Client: The target is the molybdopterin synthase catalytic subunit from Alphaproteobacteria: MSQNFFVNISEDFLSVQKAIDFVDAKENGAADIFVGKVRNHNLGKEVTAVTYDAFTPLACNVMKKLCEEVIEKFGSQLRCYIEHYKGRLEIGGISVIIAVGSPHRDVSFKACRYLIEELKVRVPVWKQEHYVDGDANWLNGQALVEEK

The starting minibinder is: GFAGYLRKLLRYTEELARRARASKDLDEKAALAEQGEENAIINVYFLKLYRIDAKEHGEPVDEEKIEEAMRYLREQARIGKRMAREAKEERARQ

Predicted complex (target, then binder):
């Protein structure tokens, strides 16, 4: 039985084209792709880089479970891709790619949204943001609480 | 392995706590303490997740070490919450 999903924690830079190629299939009429990037600001401070860390075996097992959940919920025709970067990224670097290919766009959108939201709270990834003034903190992979 | 995973979890929580204790800027101290509380709480969840995942995959689990780590992290969360509250109260008096 061919594998309908790909999950990985990568120390090599991520490729949007690899994700597109994986979720592409003759029977799929839609694909949604989410690309997470390193921003230049957080909590009102200028960010210069982010370093990501993960416990790869556990992270991959959780991402696999997420893919299995969307395939069960939204249909066996889905193809899902999740890849998260591990290591240092400069501004604009790609930290995560989530892609879903499906026969119809509505399903693709719903499945991709599910993967994005669940990944943020369930997958054990930590990030260390490097600020212009030299500060650095290790945090989980969730965004810091923004002050308004 | 697990030992390496645990060291990372604890180091990240301890670094935030250390920086919060050292900060002389009350706004920064409150923010670091809140981040430390949040980090500690989430790391308890990650240990619970690890335990479940290891059992599902037939891997041995050091239950005693996991429980010890969770107790420590829960205490760090309480300390962070208290430190953040105290820093905010002191800031308000200025």
């Amino acid at each position: 039985m061919s594998q309908n999903f790909f999950v990985n924690i990568s120390e090599d830079f991520l490729s949007v084209q690899k994700a597109i190629d994986f979720v592409d299939a003759k029977e799929n009429g839609a694909a949604d792709i989410f690309v997470g990037k390193v921003r230049n600001h957080n909590l009102g401070k200028e960010v210069t880089a982010v370093t990501y860390d993960a416990f790869t075996p556990l992270a991959c097992n959780v991402m696999k479970k997420l893919c299995e959940e969307v395939i069960e919920k939204f249909g066996s025709q889905l193809r899902c891709y999740i890849e998260h970067y591990k290591g240092r990224l400069e501004i604009g670097g790609i930290s995560v790619i989530i892609a879903v290919g499906s026969p119809h766009r509505d399903v693709s959108f719903k499945a991709c949204r599910y993967l994005i939201e669940e990944l943020k709270v369930r997958v054990p990834v930590w990030k260390q943001e490097h600020y212009v003034d030299g500060d650095a903190n290790w945090l989980n992979g969730q965004a810091l609480v923004e002050e308004k | 392995g697990f030992a390496g995973y645990l060291r990372k979890l604890l180091r990240y929580t301890e670094e935030l706590a250390r920086r919060a204790r050292a900060s002389k800027d009350l706004d920064e101290k409150a923010a670091l303490a809140e981040q430390g509380e949040e980090n500690a709480i989430i790391n308890v969840y990650f240990l619970k997740l690890y335990r479940i995942d290891a059992k599902e995959h037939g891997e041995p689990v050091d239950e005693e070490k996991i429980e010890e780590a969770m107790r420590y992290l829960r205490e760090q969360a309480r300390i962070g919450k208290r430190m953040a509250r105290e820093a905010k109260e002191e800031r308000a008096r200025q």

Consultant: Every structure and outcome here is predicted; none is measured.

Client: Weaker or stronger: the binder with Gly1Asp/Tyr12Leu/Phe46Trp/Ile66Val?

Consultant: Neither, by prediction, so the start remains the baseline. On binder helix 2, Trp46 keeps phenylalanine's packing against target Val123, Pro124 and Trp126 and adds a hydrogen bond to the Val121 backbone. On helix 1, Leu12 loses tyrosine's hydrogen bond to target Asp53, perhaps cancelling that gain. Positions 1 and 66 make little or no contact.

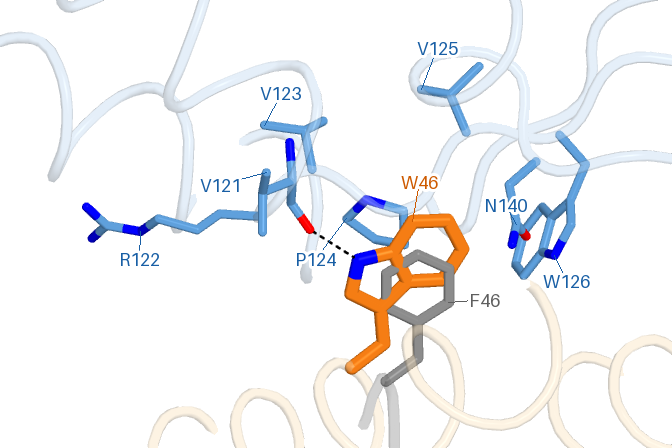
Phe46Trp, old side chain gray and new orange, with target Val121, Pro124 and Trp126 in blue. In every panel, a dashed line is a polar contact in that particular model; the text follows the consensus of the predictions, so the two can differ.

Client: Give me a call on Tyr12Val/Gln35Glu/Phe46Leu/Asp53Thr: keep, cut, or indifferent?

Consultant: Cut; predicted binding worsens sharply, and no reliable pose emerges. The edits remove the ring at 46 and replace the hydrogen-bond partners of target Asp53, Asn137 and Asn61, so blame cannot be assigned.

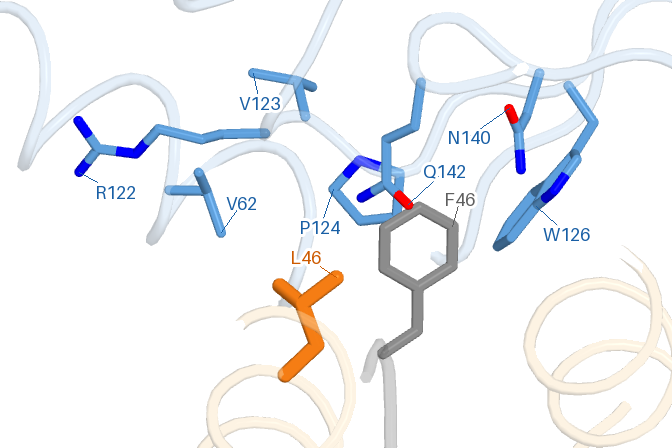
Phe46Leu beside target Val123, Pro124 and Trp126.

Client: Does Leu9Ile/Tyr45Ile/Phe46Val/His57Gln hurt binding?

Consultant: Yes, badly in the model, which cannot place this binder confidently. In the baseline, Leu9 and Phe46 rest against target Trp126, and His57 against target Asn61. Branched replacements may fit poorly or strain the helices, but no edit is isolated.

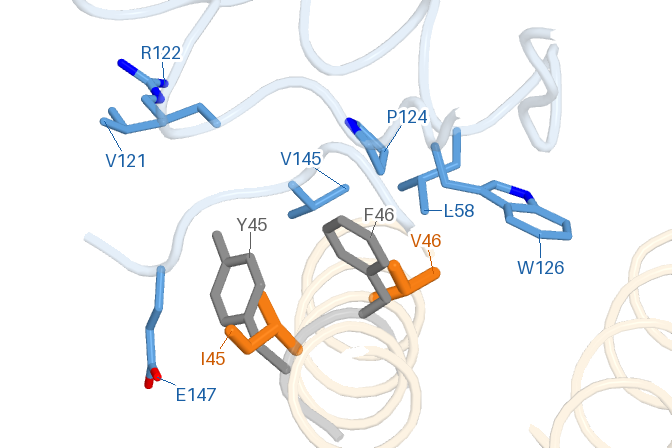
Phe46Val/Tyr45Ile near target Val121, Arg122, Pro124 and Trp126.

Client: Does Leu9Met/Asn39Met/Leu49Gln/Glu56Gln bring stronger binding than the baseline?

Consultant: No, predicted binding weakens. The pose shifts, with Met9 still on target Trp126 and Met39 reaching target Pro124 and Trp126. However, Gln49 gives up leucine's packing against target Val62, and neutral Gln56 loses the salt bridge to target Lys65, plausibly loosening the hold on that target helix.

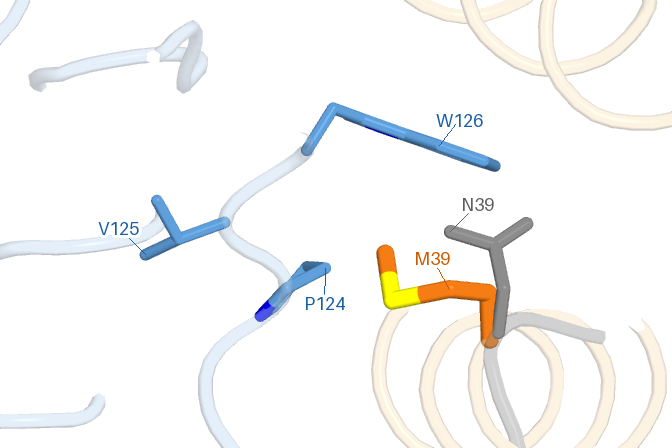
Asn39Met near target Pro124 and Trp126, with the old binder overlaid on the new pose.

Client: Weaker or stronger with Ile42Met/Asp53Lys?

Consultant: Much weaker, as computed, with no dependable pose. Binder Asp53 normally touches target Leu58 and hydrogen-bonds to Asn61. A long, positive lysine may not suit that spot, though replacing Ile42 against target Asn140 could also matter.

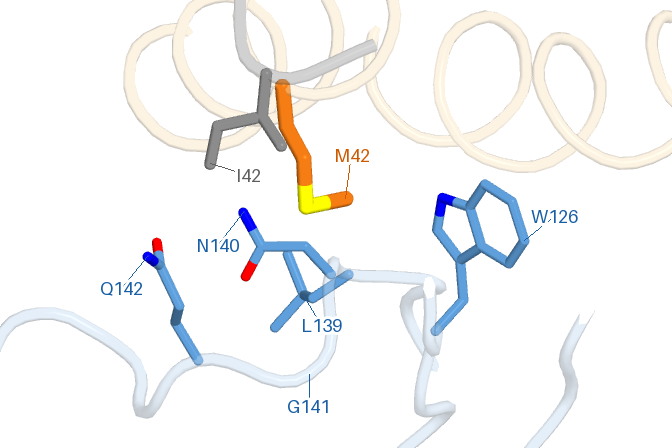
Ile42Met near target Leu139 and Asn140, overlaid on the earlier pose.

Client: Keep, cut, or indifferent on Tyr12Phe/Leu32Phe/Asp53Glu/Glu56Phe?

Consultant: Cut; expected binding falls steeply, and the placement is uncertain. Phe12 lacks the hydroxyl for bonding to target Asp53, Phe56 cannot form a salt bridge with target Lys65, and Glu53 lengthens the partner of target Asn61. Any of these might contribute.

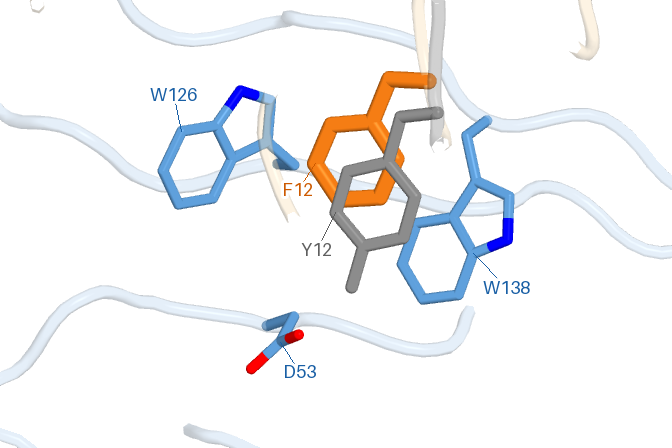
Tyr12Phe beside target Asp53, Trp126 and Trp138.

Client: Does Tyr5Ile hurt binding?

Consultant: Yes, the predicted loss is large, leaving no credible pose. Tyr5, on helix 1, lies against target Phe55, Leu58 and Trp126. Isoleucine probably cannot span that hydrophobic patch as a flat ring does.

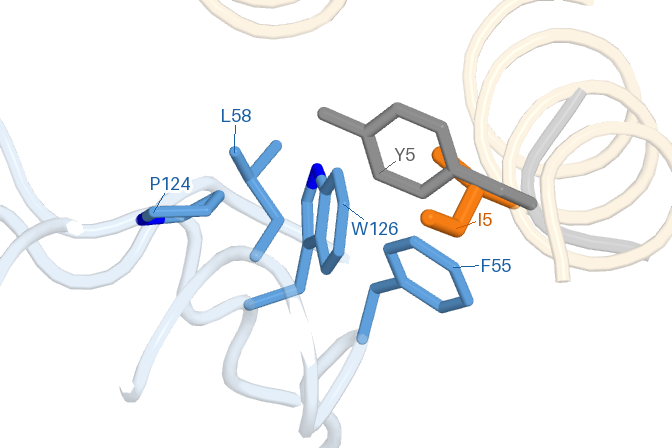
Tyr5Ile near target Phe55, Leu58 and Trp126, overlaid on the earlier pose.

Client: Does Ile42Lys bring stronger binding than the baseline?

Consultant: Yes, stronger binding is predicted, and this becomes the baseline. On helix 2, Lys42 leaves target Asn140 and only grazes Val145. Binder Leu49 gains contact with target Leu58, but the contacts do not clearly explain the improvement.

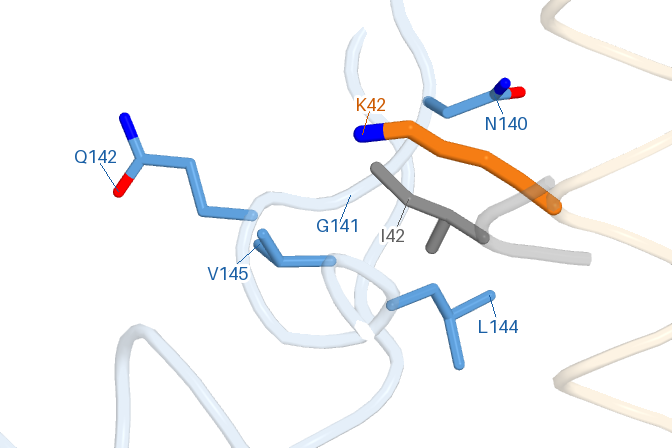
Ile42Lys near target Asn140, Gln142 and Val145.

Client: Weaker or stronger: the binder with Tyr12Ile?

Consultant: Stronger in the model, so Ile12 is carried forward with Lys42. Tyrosine's packing against target Trp138 disappears, and isoleucine has no lasting partner. The binder shifts, bringing its Arg19 onto Trp138 and its Tyr45 into a hydrogen bond with the target's Arg122 backbone. The smaller residue may permit this reseating.

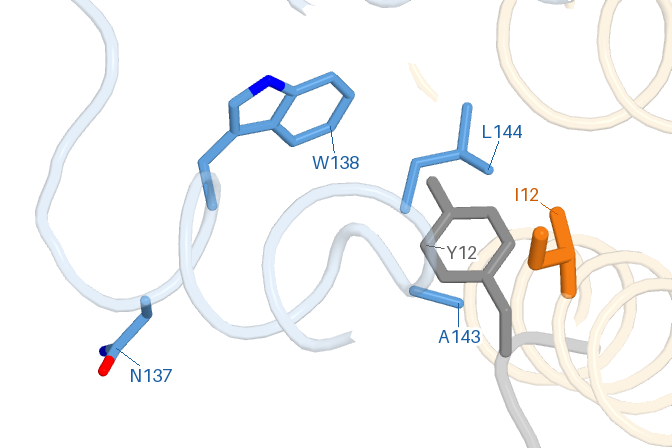
Tyr12Ile near target Asn137 and Trp138.

Client: Your call on Phe2Glu/Leu9Thr/Lys42Met/Phe46Ile: keep, cut, or indifferent?

Consultant: Cut; computed binding is far worse, without a trustworthy pose. In the shifted baseline, Phe2 meets target Phe55, Leu9 meets target Trp126, Phe46 touches both, and Lys42 hydrogen-bonds to the target's Val125 backbone. Together the edits probably strip too much from this largely hydrophobic interface.

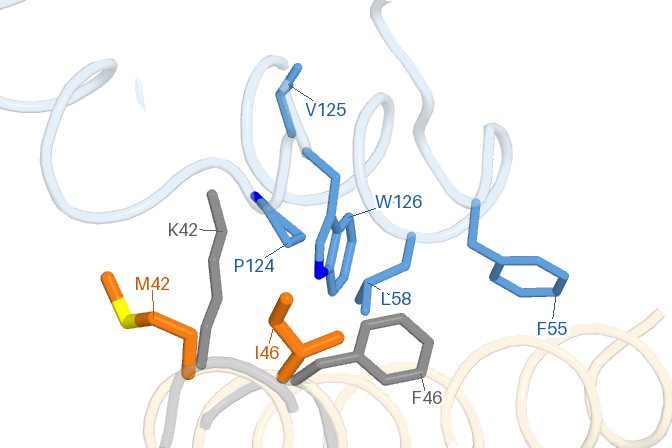
Lys42Met/Phe46Ile near target Phe55, Val125 and Trp126, overlaid on the earlier pose.

Client: Does Tyr5Phe/Ile12Val/Lys42Ile/Phe46Trp hurt binding?

Consultant: No, it is predicted to help, and all four enter the baseline. The pose moves again. Phe5 covers target Phe55, Leu58 and Trp126, while Val12 nestles against target Trp126, Trp138 and Leu139. Ile42 loses lysine's backbone bond, but Trp46 lies along target Arg122, Val123, Pro124 and Trp126 and bonds to the Val121 backbone, which phenylalanine, lacking an indole NH, cannot do. The credit belongs to the combination.

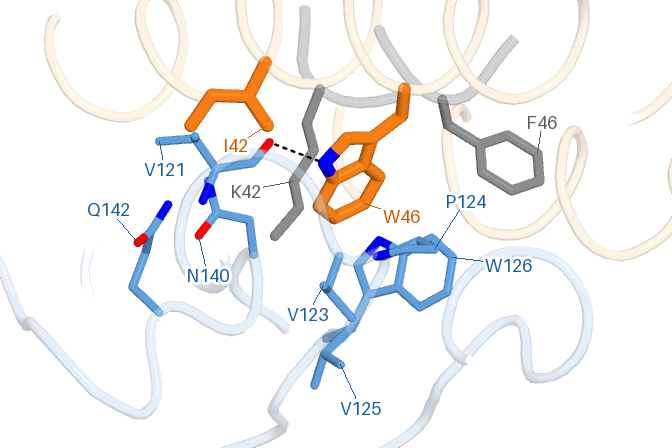
Phe46Trp/Lys42Ile beside target Val121, Pro124, Trp126 and Asn140.

Client: Does Val12Phe bring stronger binding than the baseline?

Consultant: No, modelled binding weakens greatly. Phe12 touches target Asp53 and Trp126 but loses Trp138 and Leu139. The binder shifts, its Lys8 and Arg19 leaving target Trp138 and Asn137. The ring seems too bulky for valine's niche.

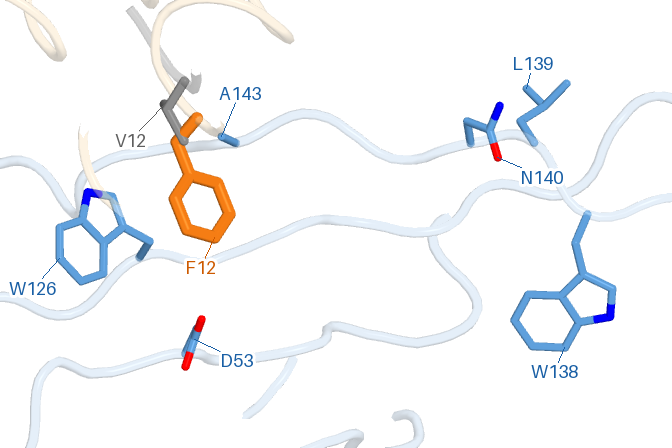
Val12Phe among target Asp53, Trp126, Trp138 and Leu139.

Client: Weaker or stronger with Val12Leu?

Consultant: Weaker, by prediction. Leu12 retains target Leu139 but loses both Trp126 and Trp138. Since leucine is also hydrophobic, valine's compact shape probably matters in this pose.

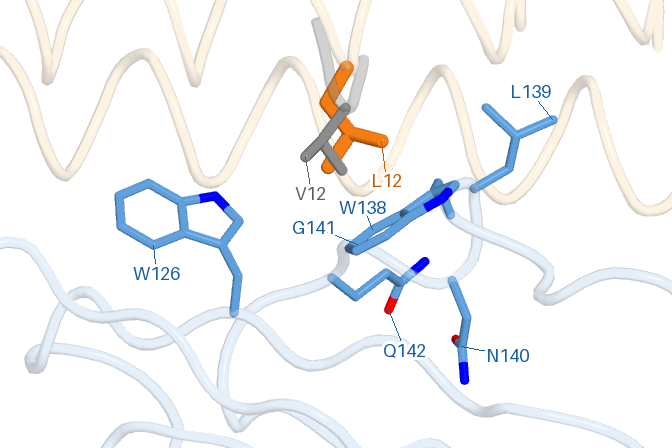
Val12Leu beside target Trp126, Trp138 and Leu139.

Client: Keep, cut, or indifferent on Ile42Phe/Trp46Tyr?

Consultant: Cut; predicted binding drops sharply. Phe42 gains packing against target Val121 and Asn140. Tyr46 bonds to the target backbone at Val123 instead of Val121 and loses Arg122. Tyrosine may substitute poorly for the indole, although Phe42 could share responsibility.

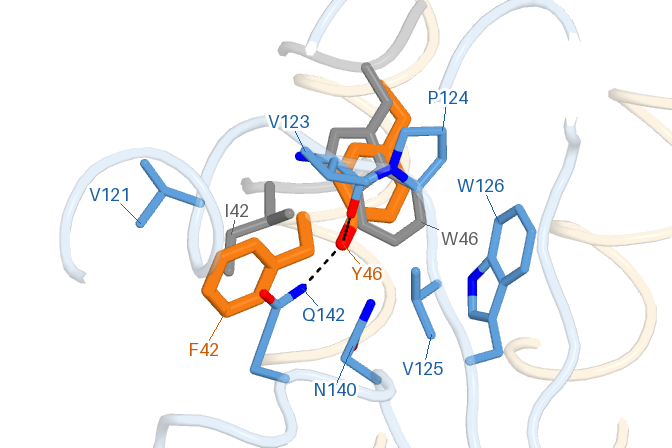
Trp46Tyr/Ile42Phe near target Val121, Val123 and Asn140.

Client: Does Gly1Asp/Val12Leu hurt binding?

Consultant: Yes, it is expected to. Position 1 only brushes target Phe55 either way. Leu12 touches target Leu139 and Asn140 but again misses both tryptophans, consistent with its effect alone.

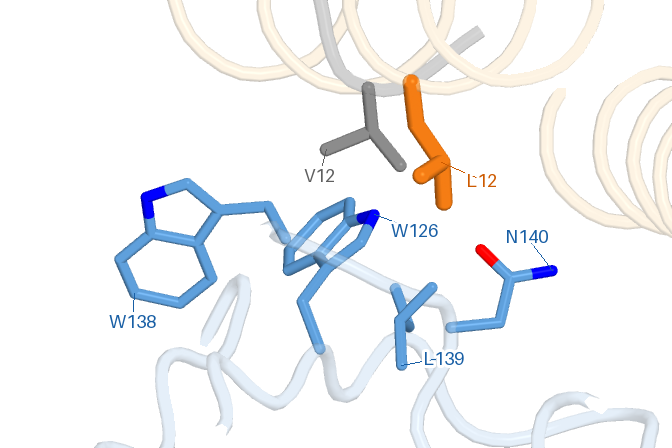
Val12Leu with target Trp126, Trp138, Leu139 and Asn140.

Client: Does Gly1Ile bring stronger binding than the baseline?

Consultant: No, computed binding weakens. At the binder's N-terminus, both residues merely skim target Phe55, so the contacts leave this loss unexplained.

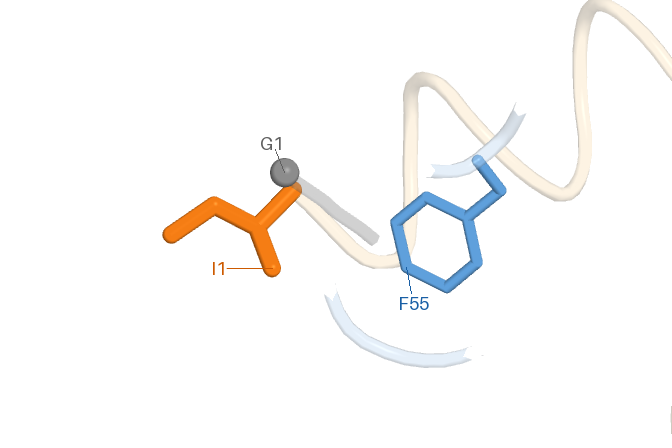
Gly1Ile near target Phe55.

Client: Weaker or stronger: the binder with Trp46Ile?

Consultant: Weaker in the prediction. Ile46 keeps only target Pro124, losing the Val121 backbone bond and the packing against Arg122, Val123 and Trp126. This single edit suggests that the indole's breadth, its hydrogen bond, or both matter.

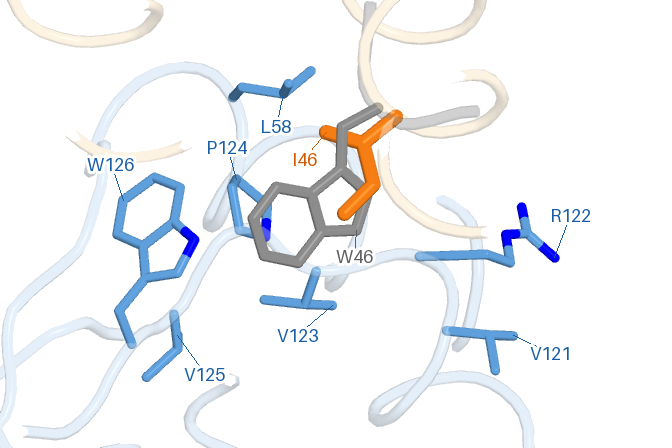
Trp46Ile beside target Val121 through Trp126.

Client: Give me a call on Ile41Lys/Tyr45Ile: keep, cut, or indifferent?

Consultant: Keep; predicted binding improves, making this the baseline. On helix 2, Ile45 retains tyrosine's contact with target Val121 but drops Arg122, while position 41 has no stable target contact before or after. Lysine may suit an exposed helical site, but the contacts do not settle which edit helps.

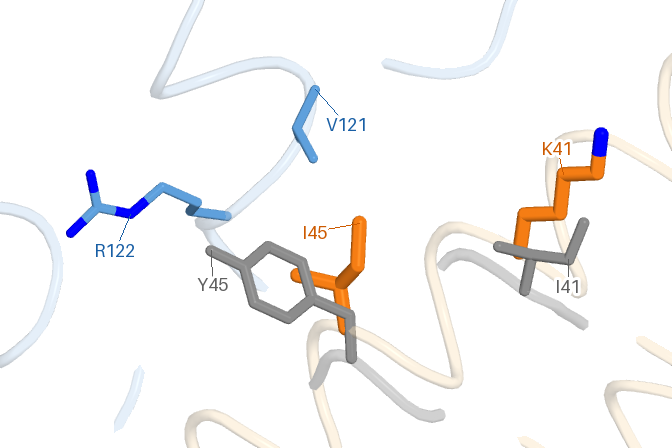
Tyr45Ile/Ile41Lys with target Val121 and Arg122.

Client: Which design is best overall?

Consultant: The one carrying Tyr5Phe/Tyr12Val/Ile41Lys/Tyr45Ile/Phe46Trp, which has a confidently modelled interface and is predicted to bind far better than the start: GFAGFLRKLLRVTEELARRARASKDLDEKAALAEQGEENAKINVIWLKLYRIDAKEHGEPVDEEKIEEAMRYLREQARIGKRMAREAKEERARQ

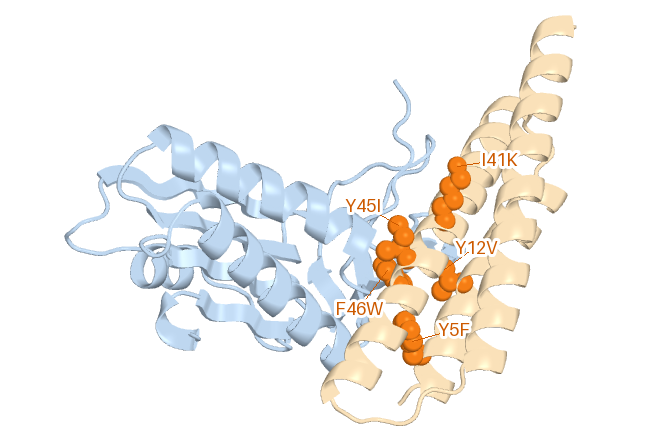
The final complex, target pale blue and binder pale orange, with side chains that differ from the start as orange spheres.

Client: What does this target want from a binder?

Consultant: The predictions favor hydrophobic packing around target Trp126. That means an aromatic ring at binder position 5, also covering target Phe55 and Leu58; a compact valine at 12, reaching target Trp138 and Leu139; and tryptophan at 46, lying across target Pro124 and bonding to the Val121 backbone. Binder Lys41 and Ile45 are favored as a pair.

Polar contacts surround that core: binder Lys8 pairs with target Asp53, binder Asn39 and Asn43 with target Asn140, binder Asp53 with target Asn61, and binder Glu56 with target Lys65, though none is tested alone. The predictions disfavor isoleucine at 1 or 5, aliphatic residues at 46 and, in the final pose, leucine or phenylalanine at 12.